# Fitting an antibody to an aromatic, acidic patch on a bacterial transposase

A surface that mixes aromatic rings with carboxylates poses a double problem: a partner must cover the rings while leaving nearby charges either solvated or paired. The site studied here, on a bacterial transposase IS204/IS1001/IS1096/IS1165 DDE domain-containing protein, was such a surface. The binder was an antibody Fv.

Target sequence: MNASYASLIKECFPHAKLVVDRFHIVKHLIRSFEDIRLRVMKSFDRNDPIQAKHYRQVKALSRLLITRQDMLVYDKWTKWRNFGWAYLTESEVVERLLSTSDELRIAYAYY

Starting design: VH: EVQLQQSGAELVKPGASVKLSCTASGFYLYNHPIHWVKQRPEQGLEWIGRIIEVKDEIKYDPKFQGKATITADTSSNTAYLQLSSLTSEDTAVYYCARDSSLSYWGQGTTLTVSS VL: DIVLTQSQKFMSTSVGDRVSVTCKASQNVDLPLAWYQQKPGQSPKALIYSADFKYSGVPDRFTGSGSGTDFTLTISNVQSEDLAEYFCQQYYDTPYTFGGGTKLEIK

Computed backbone of the complex, before any changes:
């Protein structure tokens, strides 16, 4: 769990005990981010070619957005269909997804 | 807007050490690789190394192992390059850059090592 | 270390011309190959990543091509503001390395 998660858990649940309590806190944080992701995804105008692409990218690559930031790959490049087969790392893909929405970027910073 | 703001020019004597800074704005340094690059007119551009703060991972070109020390301070969103045992060969412009494709560059810091 | 060779150190051209800057790698670097523009007195500016993908804001006249060991930056319809030095860089394997640069001059 990165520093952002630890800080958020401490702030929101200062007296949390037990492994079960930690499990519920992490589950709640993931659910809250996923709600924001879904709202942002659905806010794209799919009649606009650029926004339709953003919709497909955020939908198809949602798993990367919920991956812990320290578990992402930062120095190994592979091809990504959703980005025209550009050679990108997972961290670069996440950055591209976050650049589609300020709301998503802000939410990710707390996740 | 993504920016990398580097510290000002340095004039130092041989044998000394210097610590150069690179402050990020418009993004969080923690989860972006930050690279340091040395530029000299006749030797061109040389990659010194990079830090991935979220991984607690630092890599150097072997040529700079022992010469360069890369660190970062997440709270100030700043990366640092420390150069030790300075010689005239360390006289150069030093850049910081974001991501391994070096998508954004700082303005450069000129280091002059002179007796 | 992977050596990148830009065989043309200087190139001279005129506004409106088409010019190609070459970069040859000493071993296969696949697609992690970038191109930079450095104007006099300025820091480098990223133009191309992944051999042929342009960064946002890079004019359409700049085109990257190639893979493996042979790469080209092509500037079509050269403009006076394209006066600069152009560098290739591989980020396939550490240490990352740069080409020696190609200075483009406008007659």
């Amino acid at each position: 769990m990165n520093a952002s998660y630890a800080s958020l858990i401490k702030e929101c649940f200062p007296h949390a005990k037990l492994v079960v309590d930690r499990f519920h806190i992490v589950k709640h944080l993931i659910r809250s981010f996923e709600d924001i992701r879904l709202r942002v995804m659905k806010s794209f105008d799919r009649n606009d070619p650029i926004q339709a692409k953003h919709y497909r990218q955020v939908k198809a690559l949602s798993r990367l957005l919920i991956t812990r930031q320290d578990m992402l790959v930062y120095d190994k490049w592979t091809k990504w269909r959703n980005f025209g087969w550009a050679y990108l790392t997972e961290s670069e893909v996440v950055e591209r997804l976050l650049s589609t929405s300020d709301e998503l970027r802000i939410a990710y910073a707390y996740y | 807007e993504v920016q990398l703001q580097q510290s000002g020019a340095e004039l130092v004597k041989p044998g000394a050490s210097v610590k150069l800074s690179c402050t990020a704005s418009g993004f969080y340094l923690y989860n972006h690789p930050i690279h340091w690059v040395k530029q000299r007119p006749e030797q061109g551009l040389e990659w010194i190394g990079r830090i991935i703060e979220v991984k607690d991972e630092i890599k150097y070109d072997p040529k700079f192992q022992g010469k360069a020390t890369i660190t970062a301070d997440t709270s100030s969103n700043t990366a640092y390059l420390q150069l030790s045992s300075l010689t005239s060969e360390d006289t150069a412009v030093y850049y910081c850059a974001r991501d391994s494709s070096l998508s954004y560059w700082g303005q450069g810091t000129t280091l002059t090592v002179s007796s | 270390d992977i050596v990148l060779t830009q065989s043309q150190k200087f190139m001279s051209t005129s506004v409106g011309d088409r010019v190609s800057v070459t970069c040859k790698a000493s071993q296969n670097v696949d697609l992690p190959l970038a191109w930079y523009q450095q104007k006099p007195g300025q820091s480098p500016k990223a133009l191309i990543y992944s051999a042929d993908f342009k960064y946002s804001g890079v004019p359409d006249r700049f085109t990257g091509s190639g893979s493996g060991t042979d790469f080209t930056l092509t500037i079509s319809n050269v403009q006076s503001e394209d006066l600069a030095e152009y560098f290739c860089q591989q980020y396939y394997d550490t240490p990352y390395t740069f080409g020696g640069g190609t200075k483009l001059e406008i007659k």

The target presented Y74, D75 and W77 on a loop, A86 and Y87 on a strand, and Q69, D70, E92, E95 and R96 on helices. Residues are numbered sequentially along each chain, not by an antibody convention.

Nothing was measured in a laboratory: every structure and outcome was a computational prediction. At each step, a script made substitutions in the parent sequence, the best design up to that point.

## Step 1: Heavy-chain E57→S

Heavy-chain E57, in CDR-H2, lay close to the like-charged target D75. With serine there, the design outperformed the starting sequence in silico and became the parent sequence. S57 made no lasting target contact, while light-chain Y96 gained one with target W77. Relief of charge repulsion was the likely benefit.

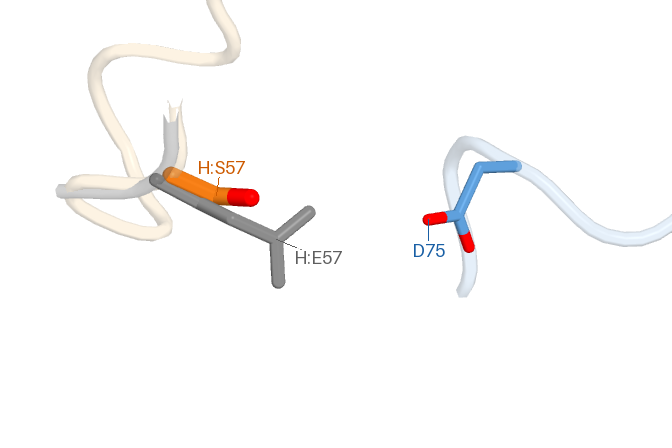
Heavy-chain E57→S beside target D75, with the old side chain gray, the new one orange and the target blue. Here and below, any dashes link polar atoms that lie close in one sampled model; the text follows the consensus of the predictions, so the two can differ.

## Step 2: Heavy-chain N31→D, light-chain D30→M and F53→G

Heavy-chain N31 hydrogen-bonded to target Q69 and touched Y74, light-chain D30 hydrogen-bonded to target Y87, and light-chain F53 covered target G84 and A86. The triple variant underperformed severely in silico and was discarded. Its binding orientation could not be modelled reliably, so no contacts were available to explain the loss.

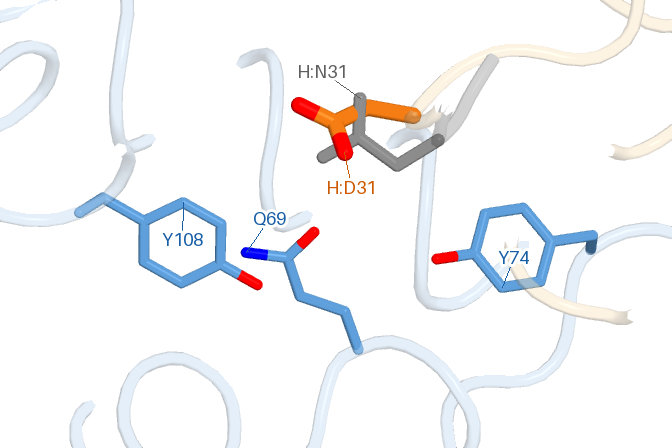
Heavy-chain N31→D with target Q69, Y74 and Y108.

## Step 3: Light-chain F53→H

Light-chain F53, the CDR-L2 ring over target G84 and A86, alone became histidine. The computed result roughly matched the parent sequence, which was retained. H53 still lay against target A86 and hydrogen-bonded to the G84 backbone, suggesting that a polar ring could serve about as well.

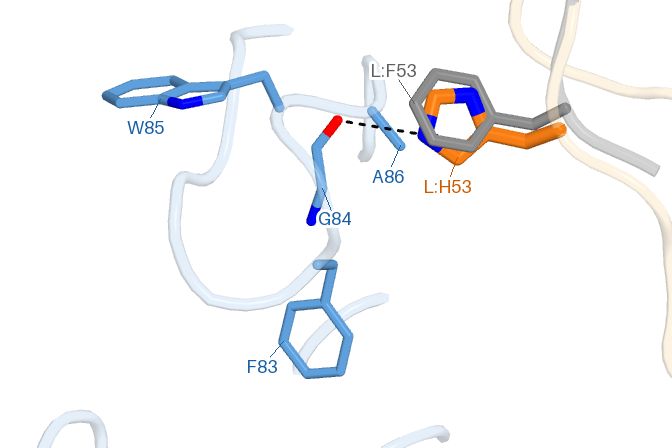
Light-chain F53→H with target F83, G84, W85 and A86.

## Step 4: Light-chain P32→L and Y96→L

Light-chain P32 in CDR-L1 touched target Y87, and light-chain Y96 in CDR-L3 touched target W77. Two leucines made little difference in silico and were not adopted. L32 reached both target rings, but L96 lost W77, and light-chain D30 lost its hydrogen bond to target Y87. Gains and losses may have cancelled.

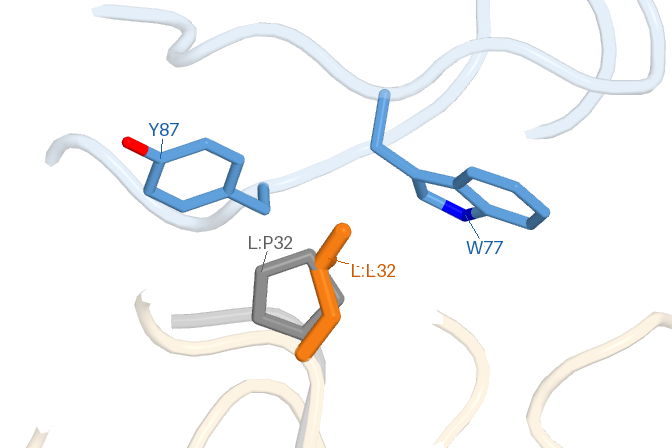
Light-chain P32→L with target W77 and Y87.

## Step 5: Heavy-chain S100→A, light-chain P32→L

Leucine again replaced light-chain P32 beside target Y87, now with alanine replacing heavy-chain S100, a CDR-H3 neighbour of target W77. This pair outperformed the parent sequence in silico and was carried forward.

A100 stayed against target W77, L32 spanned both target rings, and heavy-chain S101 gained a hydrogen bond to target E92. Light-chain D30 and Y96 lost, respectively, a hydrogen bond to target Y87 and contact with W77. More nonpolar cover around the tryptophan plausibly helped, although neither substitution was tested alone.

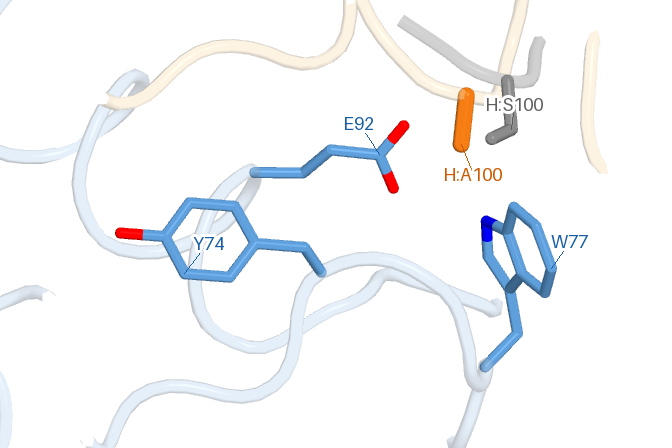
Heavy-chain S100→A with target Y74, W77 and E92.

## Step 6: Heavy-chain V54→I

Heavy-chain V54, in CDR-H2, rested against target Q69, D70 and Y74. Isoleucine left the prediction essentially unchanged, so valine stayed. I54 met the same three residues, and its extra carbon apparently added little.

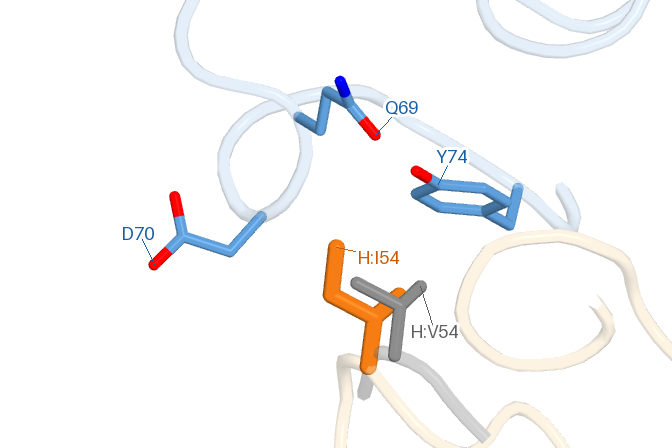
Heavy-chain V54→I with target Q69, D70 and Y74.

## Step 7: Heavy-chain K55→I, light-chain S50→G

Both original residues hydrogen-bonded to the target backbone, heavy-chain K55 at D70 and L72 and light-chain S50 at Y87. In silico, the variant underperformed, and it was dropped. I55 still touched target D70 and Y74, while G50 had no persistent contact. Neither replacement had a hydrogen-bonding side chain, which probably accounted for the decline.

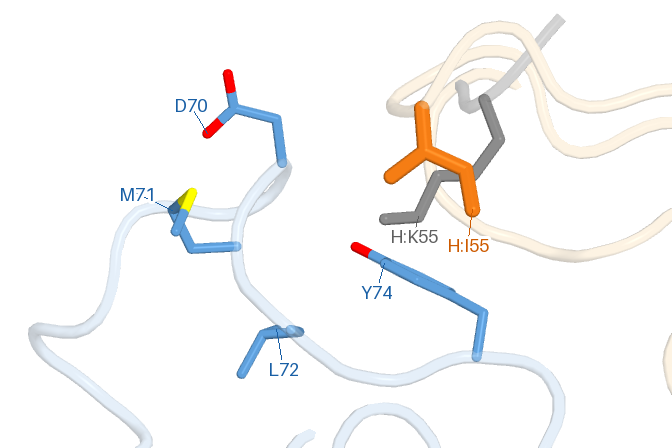
Heavy-chain K55→I with target D70, M71, L72 and Y74.

## Step 8: Light-chain Y91→S

Light-chain Y91, in CDR-L3, leaned on target W77. Serine performed on a par with it in silico and was not kept. S91 still reached the tryptophan, implying that a large ring was dispensable here.

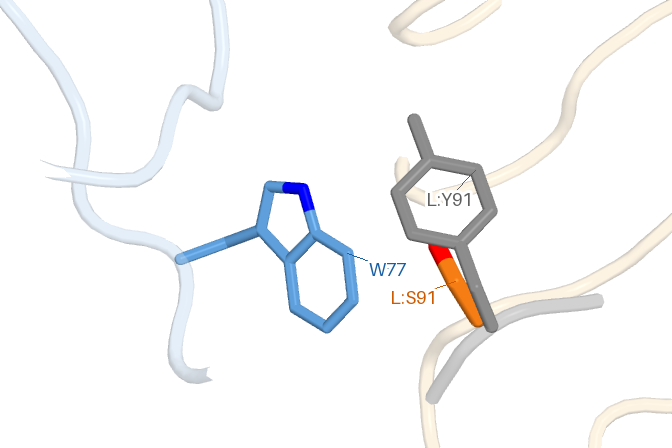
Light-chain Y91→S with target W77.

## Step 9: Light-chain S50→W and Y91→F

Light-chain S50 bonded to the backbone of target Y87, and light-chain Y91 adjoined target W77. Their joint replacement underperformed by a wide margin in silico, leaving the parent sequence in place. No dependable complex was predicted. Since position 91 had tolerated a more drastic change, crowding by tryptophan against the target strand was the likelier, though unproven, cause.

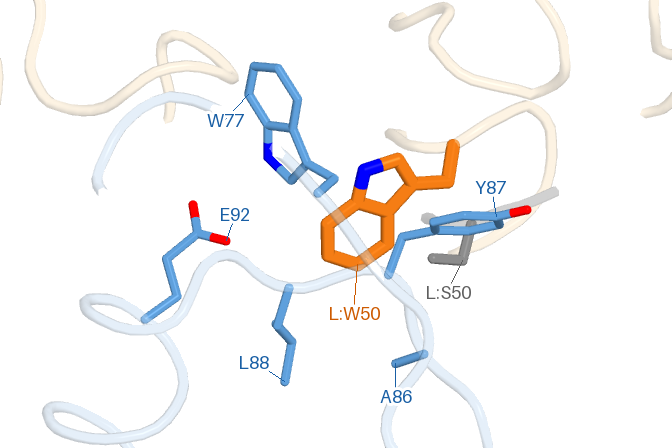
Light-chain S50→W with target W77, A86, Y87, L88 and E92.

## Step 10: Light-chain L31→E and Y91→L

Light-chain L31 and Y91 contacted target Y87 and W77, respectively. The double substitution outperformed in silico, giving a new parent sequence. Both replacements kept those partners. Light-chain S50 also settled against target A86 and Y87, and light-chain Y96 regained target W77, although heavy-chain H32 lost its hydrogen bond to target E95. The light chain may have seated more closely, through either substitution or both.

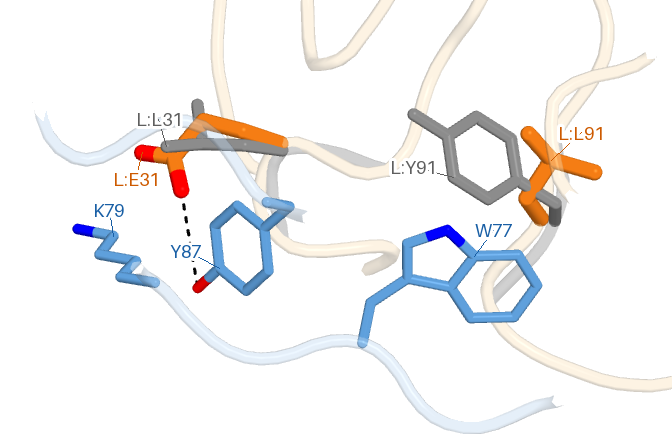
Light-chain L31→E and Y91→L with target W77, K79 and Y87.

## Step 11: Heavy-chain Y28→D, light-chain F53→T and L91→T

Heavy-chain Y28 grazed target A109, light-chain F53 covered target G84 and A86, and light-chain L91 met target W77. The variant was set aside after underperforming in silico. D28 found no regular partner, T53 only brushed target A86, and T91 retained target W77. Light-chain Y49 also lost its packing against target R96. Thinner coverage around the strand was one plausible explanation.

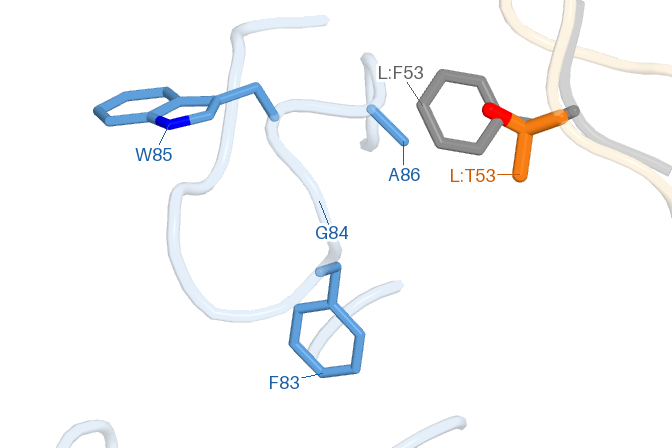
Light-chain F53→T with target F83, G84, W85 and A86.

## Step 12: Heavy-chain G26→Y and R98→S

Heavy-chain G26 had no consistent target contact, whereas heavy-chain R98 formed a salt bridge with target E95. The variant came out about level in silico, and the parent sequence stood. Y26 skimmed target R105, and S98 gave up the bridge. Either that ion pair contributed little or the tyrosine offset its loss.

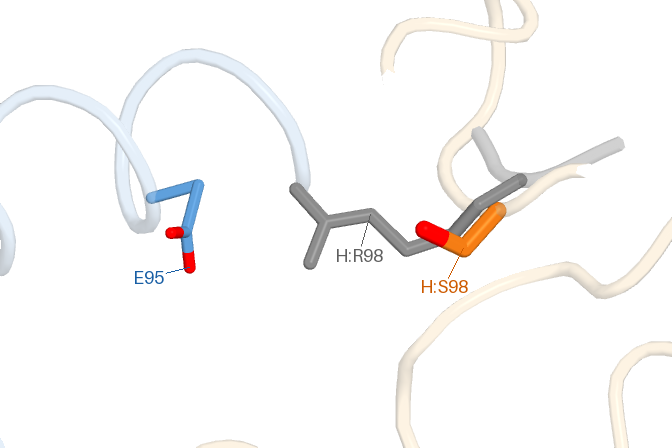
Heavy-chain R98→S with target E95.

## Step 13: Heavy-chain K55→Q, light-chain L32→A

Heavy-chain K55 bonded to the target backbone at D70 and L72, while light-chain L32 bridged target W77 and Y87. Changing both produced a design that greatly underperformed in silico and was not retained. Q55 preserved the lysine's contacts, but A32 reached neither ring, and the salt bridge from heavy-chain R98 to target E95 disappeared. The contacts pointed toward the missing leucine, though losing a positive charge near an acidic surface could also have mattered.

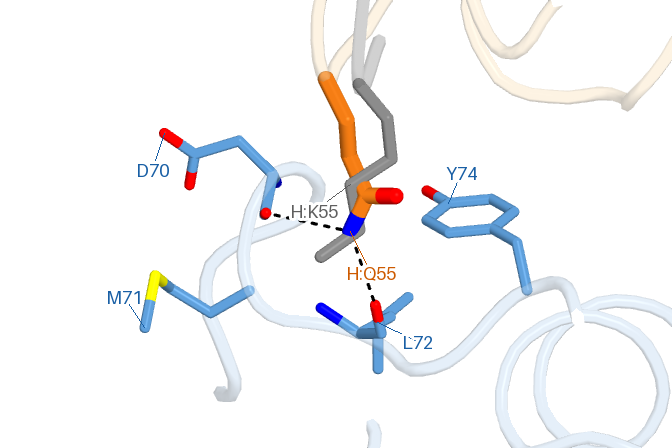
Heavy-chain K55→Q with target D70, M71, L72 and Y74.

## Step 14: Heavy-chain H32→F and P33→V, light-chain D93→S

In CDR-H1, heavy-chain H32 touched target E95 and heavy-chain P33 touched target Y74; light-chain D93 had no stable target partner. Together, the substitutions outperformed the parent sequence in silico, and all were adopted. F32 and V33 kept the same partners, S93 remained unengaged, and heavy-chain V54 lost contact with target Q69. These contacts did not explain the gain, which might have reflected better nonpolar fit or reduced negative charge.

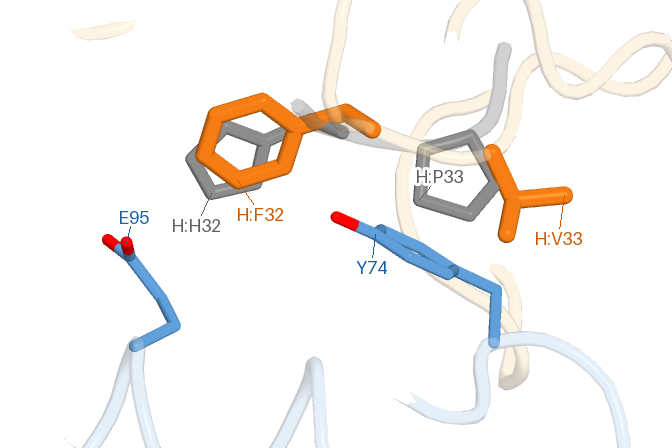
Heavy-chain H32→F and P33→V with target Y74 and E95.

## Step 15: Heavy-chain I52→A and K55→W

Heavy-chain I52 lay against target Y74 and D75, near the backbone bonds made by heavy-chain K55. This variant underperformed heavily in silico and was rejected. A52 kept only target Y74, while W55 bonded to the target backbone at Q69 and L72 and touched D70, Y74 and S91. Heavy-chain N31 and A100 lost contact with target Y74 and T89, respectively. Redistributing bulk probably disturbed the surrounding fit.

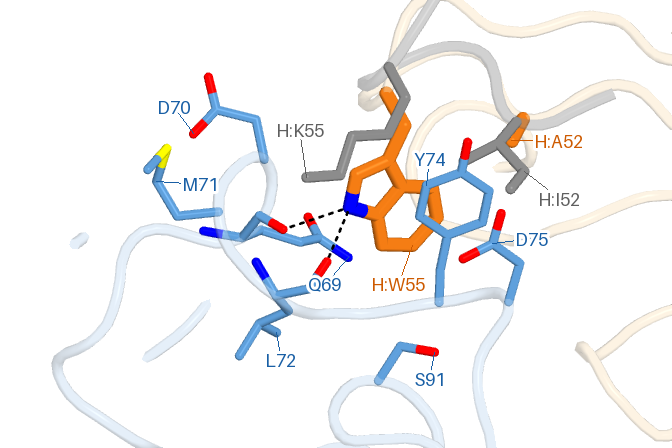
Heavy-chain K55→W and I52→A with target Q69, D70, L72, Y74, D75 and S91.

## The resulting design and the target's preferences

The best design emerged from step 14 and far outperformed the start in silico, with a confidently predicted interface. It carried heavy-chain H32→F, P33→V, E57→S and S100→A, and light-chain L31→E, P32→L, Y91→L and D93→S.

Final design: VH: EVQLQQSGAELVKPGASVKLSCTASGFYLYNFVIHWVKQRPEQGLEWIGRIIEVKDSIKYDPKFQGKATITADTSSNTAYLQLSSLTSEDTAVYYCARDASLSYWGQGTTLTVSS VL: DIVLTQSQKFMSTSVGDRVSVTCKASQNVDELLAWYQQKPGQSPKALIYSADFKYSGVPDRFTGSGSGTDFTLTISNVQSEDLAEYFCQQLYSTPYTFGGGTKLEIK

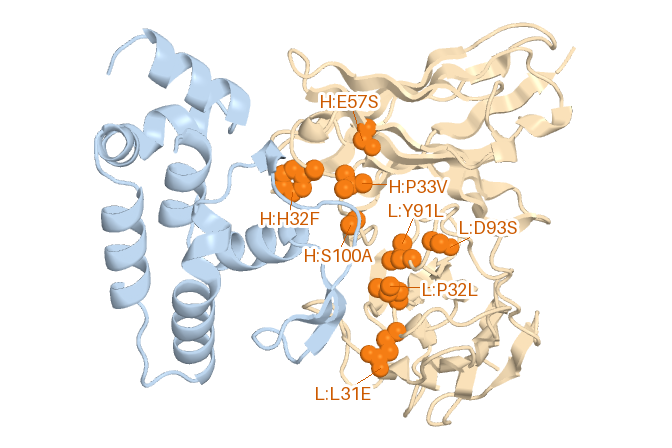
The final complex, with the target pale blue, the binder pale orange and side chains differing from the start as orange spheres.

The predictions favored mostly aliphatic cover for the target's rings: heavy-chain V33, I52 and V54 around target Y74, heavy-chain A100 and light-chain L91 against target W77, and light-chain L32 across target W77 and Y87. A ring at light-chain 53, phenylalanine or histidine, suited the target surface at G84 and A86.

Polar side chains completed the modelled interface. Heavy-chain K55 and the small light-chain S50 bonded to the target backbone. Heavy-chain N31, R50 and S101 paired with target Q69, D75 and E92, and light-chain Y49 with target R96.

The predictions disfavored an acid at heavy-chain 57, near target D75. Less certainly, because these substitutions came in groups, they disfavored alanine at light-chain 32 or heavy-chain 52, loss of the ring at light-chain 53, and replacement of heavy-chain K55 or light-chain S50.